Editing an antibody Fv against SdhE

The binder covered a mostly helical face of the FAD assembly factor SdhE from Methylomicrobium, where aliphatic and aromatic side chains lay beside an aspartate-rich stretch. Residues are numbered sequentially along each chain, not by an antibody convention. All structures and binding changes here were computed by a model that rated predicted interfaces, and none was measured.

Target sequence: MASQVLKNLKIYEVYIQYWDPDANDTFLLVGLRGWLHDHADELNVAQAKRLRATDEQVLQLVAQNYEETEDTVDLRLIAEIIKLRR

Starting Fv: VH: EVQLVESGGGLVQPGGSLRLSCAASGFTFSDYNMNWVRQAPGKGLEWVSYISFDSSYIYYADSVKGRFTISRDNAKNSLYLQMNSLRAEDTAVYYCARDLFPVTRSWNDDLKAYWGQGTLVTVSS VL: DIVMTQSPLSLPVTPGEPASISCRSSQSRPNKNKKILVDWYLQKPGQSPQLLIYLNSMRASGVPDRFSGSGSGTDFTLKISRVEAEDVGVYYCMQTRRPRTFGQGTRLEIK

Backbone model:
């Protein structure tokens, strides 16, 4: 069975891969990314690399969509969580 | 245990009004976006309305826009649907439905969709 | 609004055999690379809908592994590897973009 941290990493990857400003899942990704931050030491090396790759996609999306809208507010909040990494 | 219990359904004449309530328990209500979904007798599912955890984003299906108002009271763990100018085509079982994922860091491994049992609204002369 | 079209609308199946339900999205606007995410629900007779699959392919908690979801772009499929009597009911796909919309349902029956 997949661990909870692996399941939540897959959910994050799918949502960012399918990111679209018309999405109807307001604020979902902020909570998810915060959870992954709190559980980051449960990831193995390969999974941590996957998390960083997905985070880079978020940062690229924020750079492309720097005007704040209801559809981009989640990306900006996630970018702040990414910047908390140590 | 997670529970969603709808109430307020009944028989109402066309043009009338009705207020539905949904009482939530067994989870942190203020962490979740909420929905109303309806099902006309013998028919399929139709999404009706959505409200974010803090009420900052609210959406309606075109079929109810301007007539229905969704609201929530996080202090009372309750979701509401005010239905005005009711029409025969609004006849349905109305379900209160919690989004699958929380919007906070309170993620858990019990990823289930929770729907109430539904409350029947009949709009008839 | 994105229209979700299911096929077949009625699906008689012999127990133990596989079943497949397809769901196709419309394009409501001229968008390139518009991608959607689909959830699948089962509504058993007299019950509220229950989630089977989310995010195209993720099984919800407690759902047997004989259920699988796949697809991308505009074409999505729910498969049941071996149908059991308890699987009877109406299956709905739902796309999660704004506004959320359901397919019209597929009634799975034992023949």
């Amino acid at each position: 069975m997949a661990s909870q941290v692996l399941k939540n990493l897959k959910i994050y990857e799918v949502y960012i891969q399918y990111w679209d400003p018309d999405a109807n899942d307001t604020f979902l990704l902020v909570g998810l990314r915060g959870w992954l931050h709190d559980h980051a030491d449960e990831l193995n090396v390969a999974q941590a690399k996957r998390l960083r790759a997905t985070d880079e996609q978020v940062l690229q999306l924020v750079a492309q969509n720097y005007e704040e809208t209801e559809d981009t507010v989640d990306l900006r909040l996630i970018a702040e969580i990414i910047k908390l990494r140590r | 245990e997670v529970q969603l219990v709808e109430s307020g359904g009944g028989l109402v004449q066309p043009g009338g009004s009705l207020r539905l309530s949904c009482a939530a328990s067994g989870f942190t209500f203020s962490d979740y976006n909420m929905n109303w979904v309806r099902q006309a007798p013998g028919k399929g599912l139709e999404w009706v309305s959505y409200i974010s955890f803090d009420s900052s984003y609210i959406y309606y299906a075109d079929s109810v826009k301007g007539r229905f108002t969704i609201s929530r009271d996080n202090a009372k763990n309750s979701l509401y649907l005010q239905m005005n100018s009711l029409r025969a085509e609004d006849t349905a079982v109305y379900y209160c439905a919690r989004d699958l994922f929380p919007v906070t860091r309170s993620w858990n491994d019990d990823l289930k969709a929770y729907w109430g049992q539904g409350t029947l609204v009949t709009v008839s002369s | 609004d994105i229209v979700m079209t299911q096929s077949p609308l009625s699906l008689p199946v012999t127990p133990g055999e596989p079943a497949s339900i397809s769901c196709r999205s419309s394009q409501s606007r001229p968008n390139k690379n518009k991608k959607i995410l689909v959830d699948w629900y089962l509504q058993k007779p007299g019950q509220s809908p229950q989630l089977l699959i989310y995010l195209n392919s993720m099984r919800a908690s407690g759902v047997p592994d004989r259920f699988s979801g796949s697809g991308s772009g505009t074409d999505f499929t729910l498969k049941i590897s071996r149908v059991e009597a308890e699987d009877v009911g109406v299956y709905y796909c739902m796309q999660t973009r704004r506004p959320r919309t359901f397919g019209q349902g597929t009634r799975l029956e034992i023949k």

At the start, heavy-chain CDR-H3 lay across target Ile11, Tyr15, Leu28, Leu32 and Trp35, and CDR-H2 met target Phe27 and Glu70. The light chain covered target Ile11, Tyr15 and Tyr18 and extended basic side chains toward Asp20, Asp22 and Asp25. A script chose the edits, each time modifying the incumbent, the best design so far.

Mutant 1. Heavy-chain Trp107→Tyr + light-chain Tyr54→Ala + light-chain Leu55→Val was predicted to be very harmful. The CDR-H3 tryptophan had rested against target Ile11, Leu28, Gly31, Leu32 and Trp35. Framework Tyr54 and CDR-L2 Leu55 had also covered target Ile11, with the leucine reaching Tyr15. The mutant could not be placed reliably, perhaps because three smaller side chains left this hydrophobic patch underfilled.

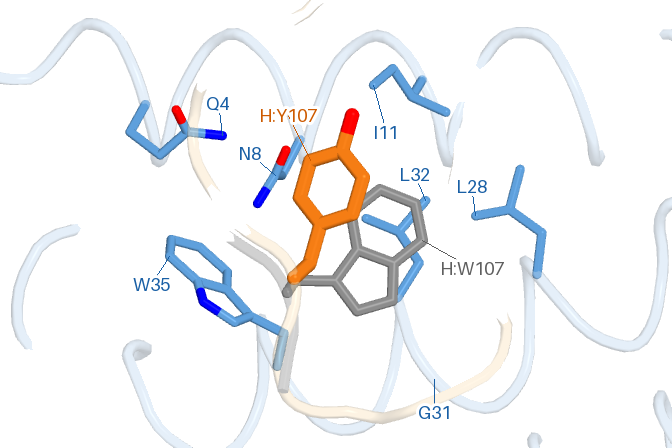
Heavy-chain Trp107→Tyr near target Ile11, Leu32 and Trp35, with the old side chain gray, the new one orange and target residues blue. Throughout, dashed lines are the polar contacts of just the one model drawn; the text counts only contacts that most of the models share.

Mutant 2. Heavy-chain Val103→Leu + light-chain Thr96→Gly was inferior by the score. Val103 in CDR-H3 had leaned on target Phe27 and shared a backbone hydrogen bond with Gly31, whereas Thr96 in CDR-L3 only grazed target Asn24 and Asp25. No dependable complex emerged. Leucine branches farther from the backbone than valine and may have fitted poorly, though glycine could also have loosened its loop.

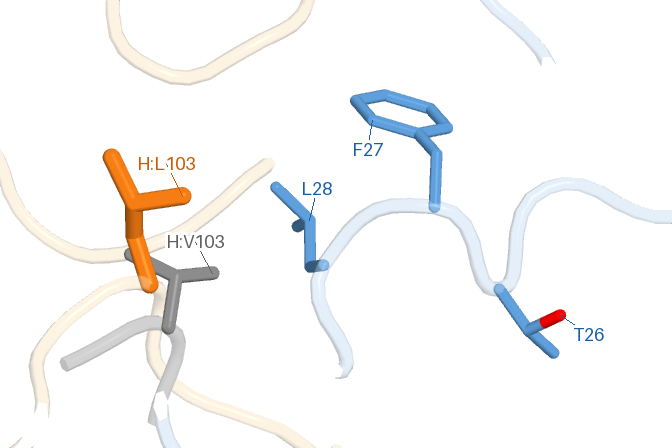
Heavy-chain Val103→Leu beside target Thr26, Phe27 and Leu28.

Mutant 3. For heavy-chain Phe101→Asp + heavy-chain Asp109→Tyr + light-chain Tyr54→Gln, the predicted effect was strongly negative. Phe101 in CDR-H3 had sat among target Ile11, Tyr15 and Leu28, and Tyr54 against Ile11. Asp109 had been marginal, near target Gln4 and Lys7. The new binding arrangement was uncertain, but burying a carboxylate among nonpolar groups is costly and offered a plausible explanation.

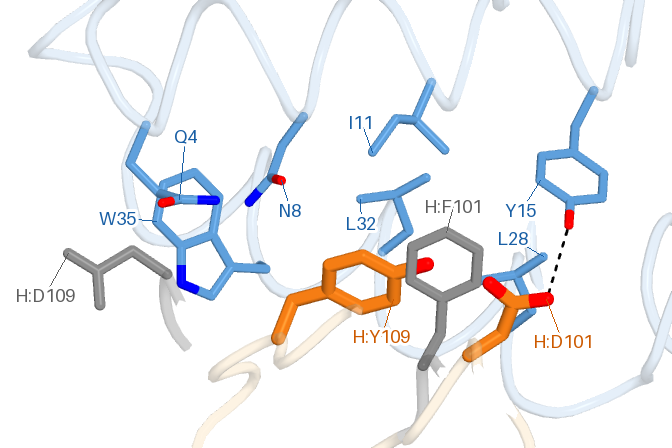
Heavy-chain Phe101→Asp + Asp109→Tyr with target Gln4, Ile11, Tyr15 and Leu28.

Mutant 4. Light-chain Arg98→Gly was predicted to be helpful and became the incumbent. This CDR-L3 arginine had formed salt bridges with target Glu70 and Asp71, touched Asn24 and made a backbone hydrogen bond to Asp22. Glycine kept no lasting contact. Heavy-chain Tyr50 and Tyr57 now met target Asn24, and the heavy-chain Trp107 backbone bonded to target Gln4, although Tyr57 left Phe27 and both it and heavy-chain Tyr59 lost contacts with Glu70. Removing a long side chain may have let the Fv settle better, at little cost, since exposed salt bridges often contribute little.

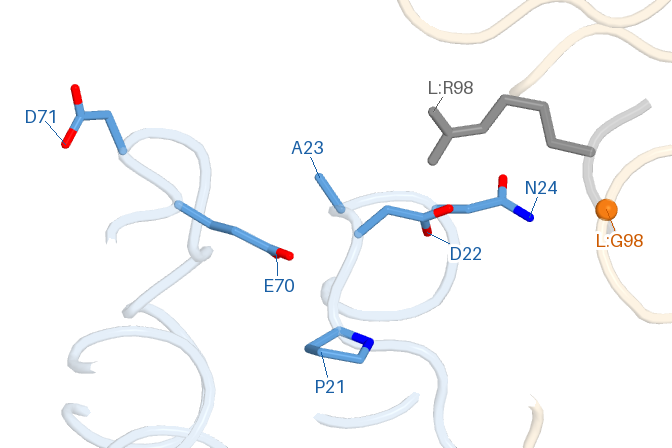
Light-chain Arg98→Gly near target Asp22, Asn24, Glu70 and Asp71.

Mutant 5. Light-chain Leu37→Ile + Met58→Lys was predicted to be severely damaging. Leu37 in CDR-L1 had contacted target Tyr18, and Met58 in CDR-L2 had lain against target Lys10. The model found no convincing placement. Setting one lysine beside another could have caused repulsion, but the isoleucine's change of shape was not tested separately.

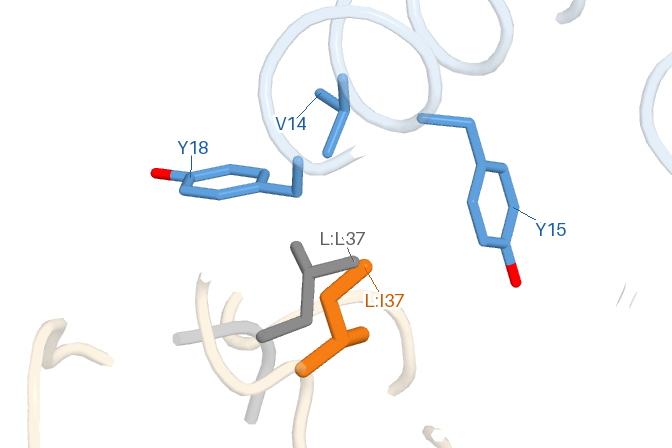
Light-chain Leu37→Ile beside target Val14, Tyr15 and Tyr18.

Mutant 6. Heavy-chain Phe53→Asn + Trp107→Ile was far inferior by the score. Phe53 in CDR-H2 had covered target Phe27, a contact that asparagine did not sustain. Tryptophan had spanned target Asn8, Ile11, Leu28, Leu32 and Trp35, while isoleucine merely brushed Asn8, Leu32 and Trp35. Hydrophobicity alone seemed insufficient without the breadth of the indole ring, although both aromatic losses may have mattered.

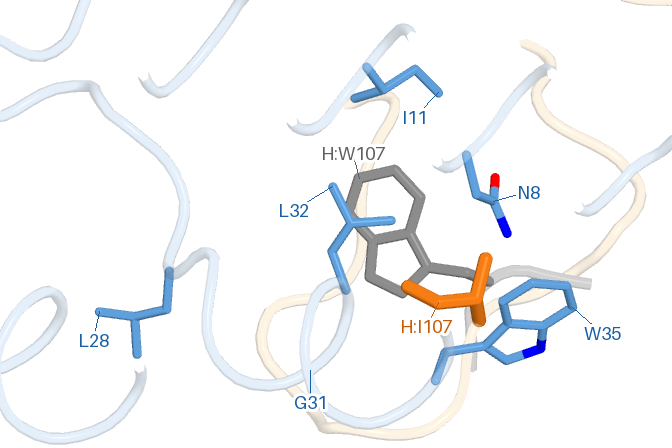
Heavy-chain Trp107→Ile among target Asn8, Ile11, Leu28, Leu32 and Trp35.

Mutant 7. The predicted effect of heavy-chain Phe53→Ser + light-chain Arg100→Tyr was sharply negative. Serine removed the ring that had met target Phe27. Arg100 in CDR-L3 had no persistent target contact in the incumbent, though a tyrosine there might have crowded its neighbors. With no trustworthy complex to inspect, the lost aromatic contact was only the more obvious suspect.

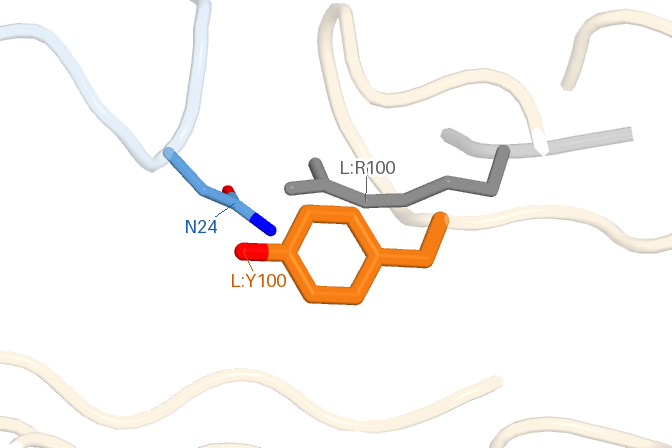
Light-chain Arg100→Tyr near target Asn24.

Mutant 8. Heavy-chain Pro102→Phe was predicted to be highly harmful. The proline had scarcely reached target Leu28, and the mutant's position on the target was unresolved. Direct contacts did not explain so large a loss. Proline restricts the backbone and may have held CDR-H3 in a shape that presented the neighboring Phe101 and Val103.

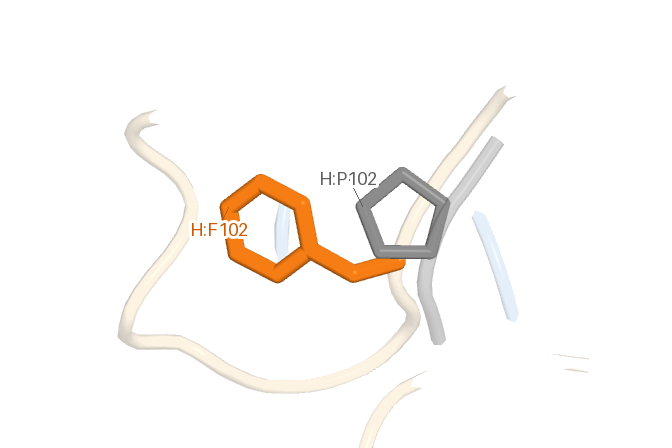
Heavy-chain Pro102→Phe, with no target residue close enough to be drawn.

Mutant 9. Heavy-chain Arg105→Tyr + heavy-chain Leu111→Tyr + light-chain Tyr54→Trp was predicted to be damaging. In CDR-H3, Tyr105 gave up the arginine's contacts with target Gly31 and Gly34 and its salt bridge to Asp38. Tyr111 gained hydrogen bonds to target Gln4 and Asn8 and closer contact with Ile11, which Trp54 also touched. Elsewhere, hydrogen bonds to target Trp35 and Tyr18 disappeared. The added rings may have displaced their neighbors, but no single edit could be blamed.

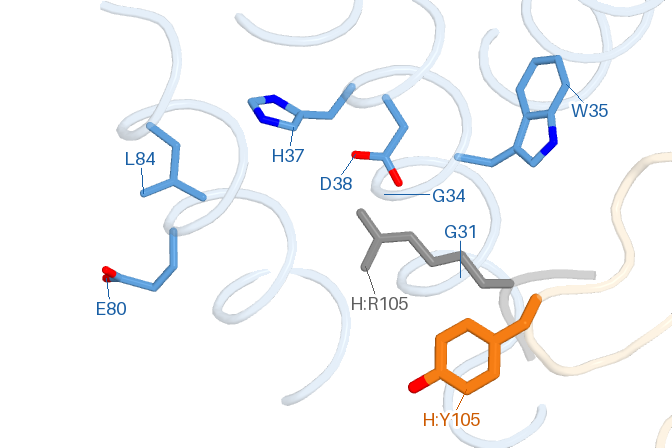
Heavy-chain Arg105→Tyr near target Gly31, Gly34, Trp35 and Asp38.

Mutant 10. Heavy-chain Tyr57→Phe + Tyr59→His + Val103→Ile was predicted to be harmless, about level with the incumbent, which stayed. In CDR-H2, Phe57 only skimmed target Asn24 where tyrosine had pressed against it, and His59 lost an already faint contact with that residue. Ile103 kept target Phe27 but not Leu28. These CDR-H2 positions appeared forgiving, and isoleucine may have suited position 103 because it shares valine's β-branch.

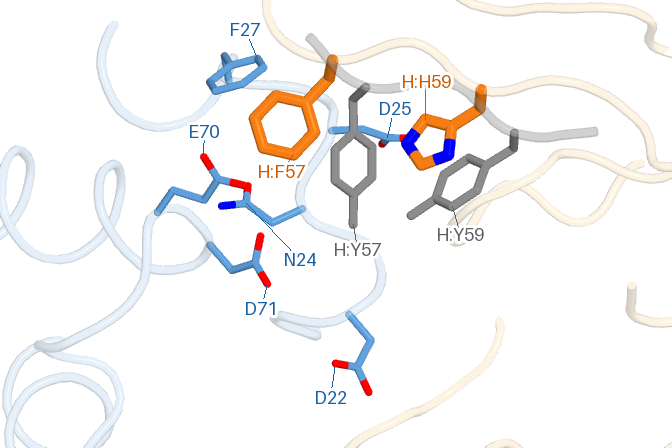
Heavy-chain Tyr57→Phe + Tyr59→His near target Asn24, Asp25, Phe27 and Glu70.

Mutant 11. Heavy-chain Ser106→Asn + Asn108→Asp was superior by the score and replaced the incumbent. Neither residue at CDR-H3 position 106 held a target contact, and Asp108 kept the asparagine's hydrogen bond to target Trp35. The contacts therefore left the gain unexplained. A carboxylate could be a stronger acceptor for the indole NH, but the two edits were not separated.

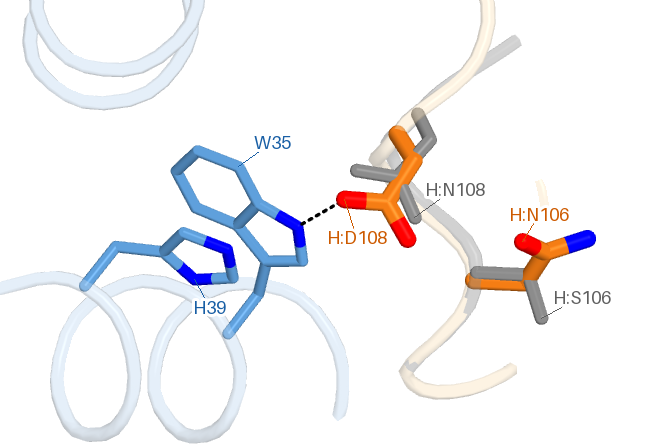
Heavy-chain Asn108→Asp + Ser106→Asn beside target Trp35 and His39.

Mutant 12. With heavy-chain Phe53→Asn + Asn106→Tyr + Asp109→Thr, the predicted effect was heavily negative. Asn53 hardly reached target Phe27, Tyr106 gained just a glancing contact with target Trp35, and Thr109 stayed as peripheral to target Gln4 as aspartate had been. The heavy-chain Trp107 backbone lost its bond to target Gln4, and light-chain Leu55 left target Ile11. Once more a large loss accompanied removal of Phe53, suggesting that the ring mattered.

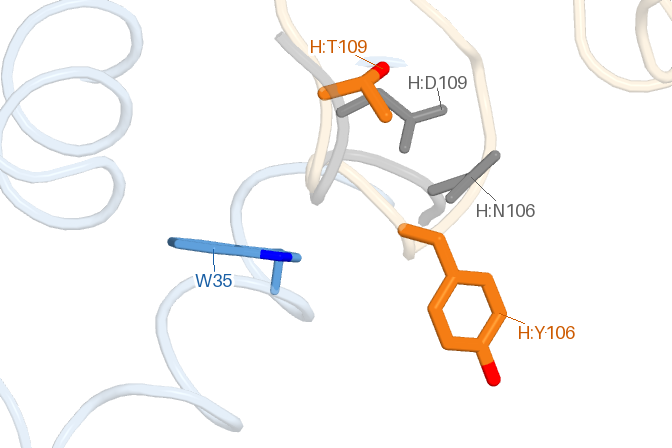
Heavy-chain Asp109→Thr + Asn106→Tyr near target Trp35.

Mutant 13. Heavy-chain Asp108→Phe + light-chain Asn56→Tyr was much inferior by the score. Phenylalanine could not keep the hydrogen bond to target Trp35 and only brushed Gln4. In CDR-L2, Tyr56 traded a hydrogen bond to target Tyr18 for packing against it. Heavy-chain Trp107 also lost its backbone bonds to target Gln4 and Asn8, so bulk at position 108 may have disturbed the adjacent tryptophan.

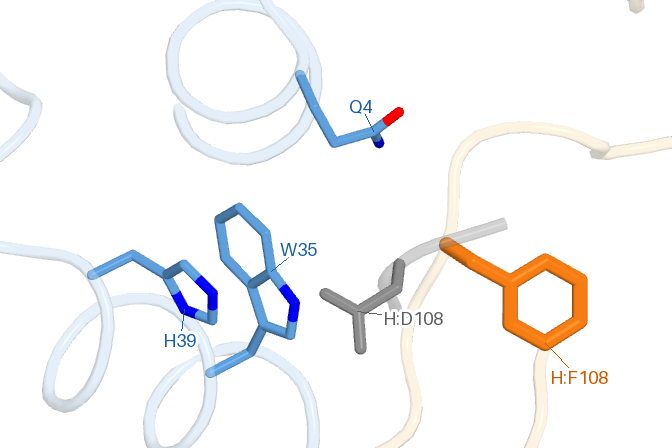
Heavy-chain Asp108→Phe near target Gln4, Trp35 and His39.

Mutant 14. Light-chain Leu37→Ile + Arg97→Leu was predicted to be tolerated, with no clear change, and was not carried forward. Ile37 still met target Tyr18. In CDR-L3, Leu97 lost the arginine's salt bridge to target Asp25 and hydrogen bond to the Tyr18 backbone. New hydrogen bonds from light-chain Asn31 and Asn33 to target Asp20 and Asn65, respectively, may have compensated. The acceptance of isoleucine here pointed toward Met58→Lys as the trouble in mutant 5.

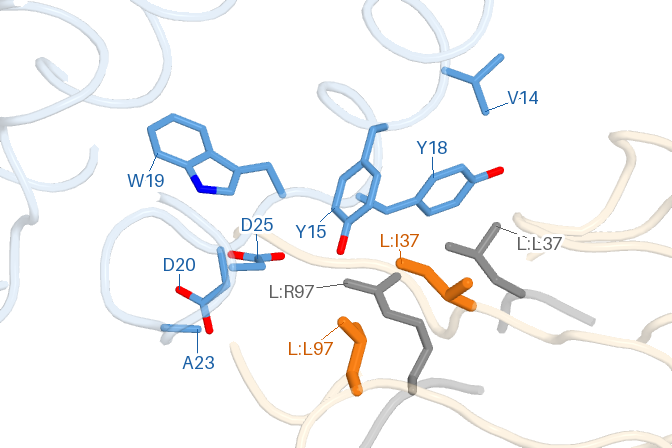
Light-chain Arg97→Leu + Leu37→Ile near target Tyr15, Tyr18, Asp20 and Asp25.

Mutant 15. Heavy-chain Pro102→Leu + Val103→Leu was predicted to be very damaging. Proline had lightly touched target Leu28 and valine had rested on Phe27, but the mutant yielded no reliable complex. Both positions had featured in earlier losses, consistent with this stretch of CDR-H3 needing a constrained backbone.

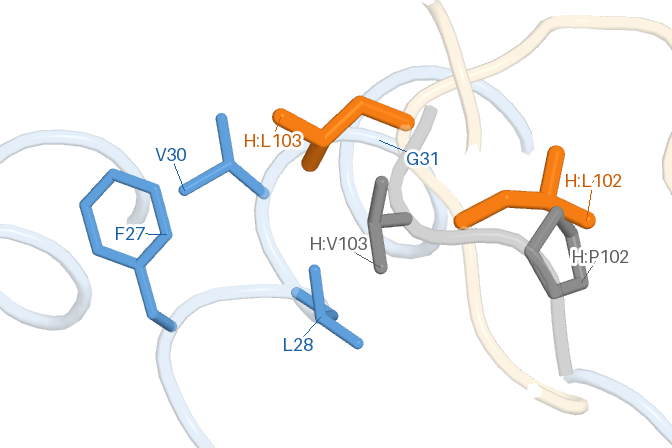
Heavy-chain Val103→Leu + Pro102→Leu beside target Phe27, Leu28 and Gly31.

Mutant 16. Heavy-chain Tyr50→Lys + Trp107→Leu + Asp108→Met fell far below the incumbent by the score. Lys50 in CDR-H2 gained a hydrogen bond to target Asn24 and a salt bridge to Asp25, while light-chain Arg97 lost its own bridge to that aspartate. Leu107 retained only target Trp35 from the tryptophan's broad footprint. Met108 exchanged the Trp35 hydrogen bond for contact with target Leu32 and a backbone bond to Gln4. The new contacts apparently could not replace those lost at the hydrophobic center.

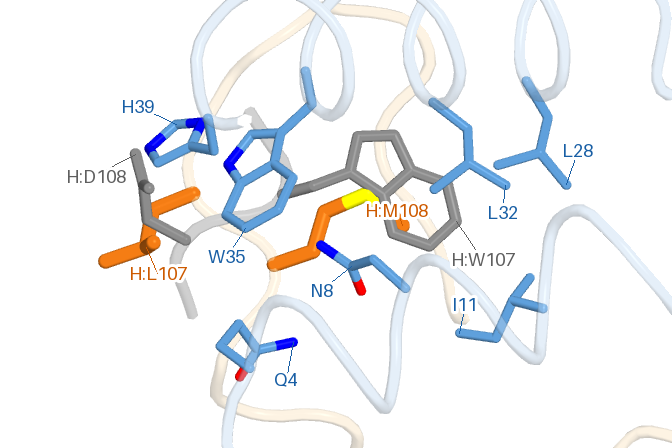
Heavy-chain Trp107→Leu + Asp108→Met among target Asn8, Ile11, Leu32 and Trp35.

Mutant 17. Heavy-chain Arg105→Val + Asp110→Ile + Lys112→Glu was predicted to be advantageous and took over as the incumbent. Val105 stayed against target Gly31 but gave up Gly34 and the salt bridge to Asp38. Ile110 and Glu112, also in CDR-H3, made no stable target contacts. Heavy-chain Val103 gained target Leu28 as Trp107 lost it, and light-chain Asn56 lost its bond to target Tyr18. A compact side chain may suit the flat helix surface at a glycine, though the other edits could have helped through loop shape or charge.

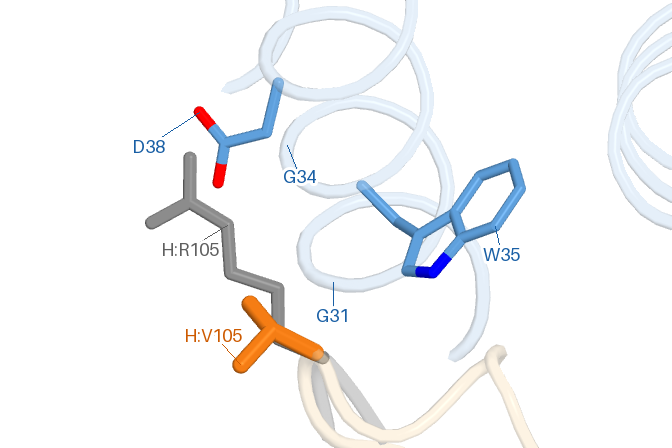
Heavy-chain Arg105→Val near target Gly31, Gly34 and Asp38.

Mutant 18. For heavy-chain Val103→Leu + heavy-chain Val105→Arg + light-chain Ala60→Gln, the predicted effect was negative. Leu103 touched target Phe27 and Leu28 as valine had, Arg105 restored the salt bridge to target Asp38, and CDR-L2 position 60 remained out of contact. However, heavy-chain Asn33 and Tyr57 both left target Phe27, and Tyr57 lost a hydrogen bond to Glu70. Leucine may have nudged these neighbors away, and the recovered salt bridge did not secure a gain.

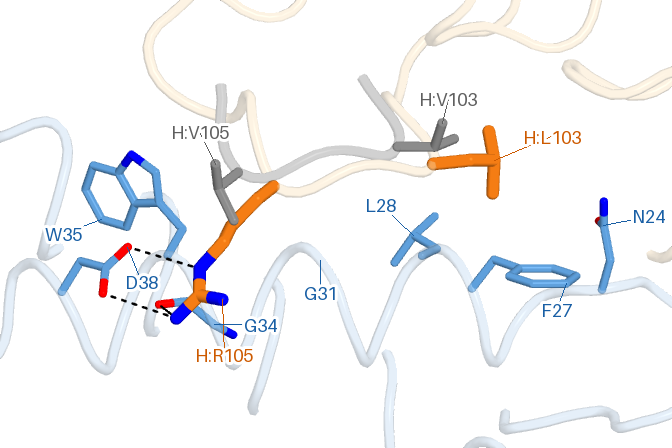
Heavy-chain Val105→Arg + Val103→Leu near target Phe27, Leu28, Gly31 and Asp38.

Mutant 17 was the best design overall, with a confidently modelled interface and predicted binding far superior to the start. It carried light-chain Arg98→Gly and heavy-chain Arg105→Val + Ser106→Asn + Asn108→Asp + Asp110→Ile + Lys112→Glu.

Final Fv: VH: EVQLVESGGGLVQPGGSLRLSCAASGFTFSDYNMNWVRQAPGKGLEWVSYISFDSSYIYYADSVKGRFTISRDNAKNSLYLQMNSLRAEDTAVYYCARDLFPVTVNWDDILEAYWGQGTLVTVSS VL: DIVMTQSPLSLPVTPGEPASISCRSSQSRPNKNKKILVDWYLQKPGQSPQLLIYLNSMRASGVPDRFSGSGSGTDFTLKISRVEAEDVGVYYCMQTRGPRTFGQGTRLEIK

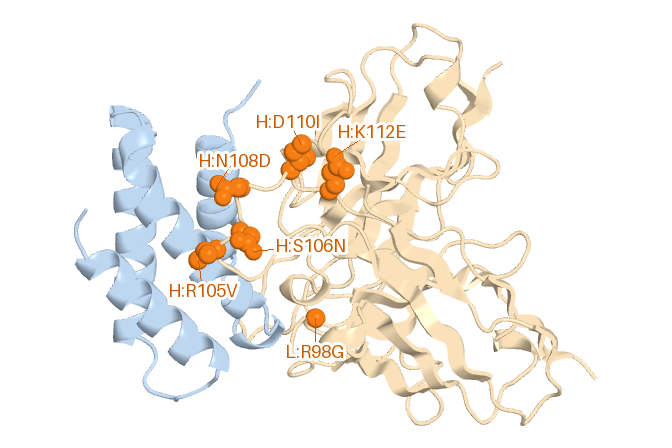
The whole final complex, with the target pale blue, the binder pale orange and side chains that differ from the start as orange spheres.

The predictions favored thorough coverage of the target's hydrophobic face: heavy-chain Trp107 across target Ile11, Leu32 and Trp35, heavy-chain Phe101 on target Ile11 and Tyr15, and heavy-chain Phe53 on target Phe27. Light-chain Leu37, Tyr54, Leu55 and Met58 extended that cover from target Lys10 to Tyr18. In heavy-chain CDR-H3, the favored pattern was proline at 102, a β-branched residue at 103, compact valine at 105 and a small hydrogen-bond acceptor at 108 facing target Trp35. Most of these preferences were inferred from combined edits, whereas heavy-chain Pro102 and light-chain Gly98 were supported by single ones.

The predictions argued against shrinking the central aromatics, introducing charge into the hydrophobic patch or beside target Lys10, and placing leucine at heavy-chain 103 or bulk at 108. Salt bridges to target Asp38, Glu70 and Asp71 appeared dispensable, and close nonpolar fit was favored over pairing every acidic residue at the rim.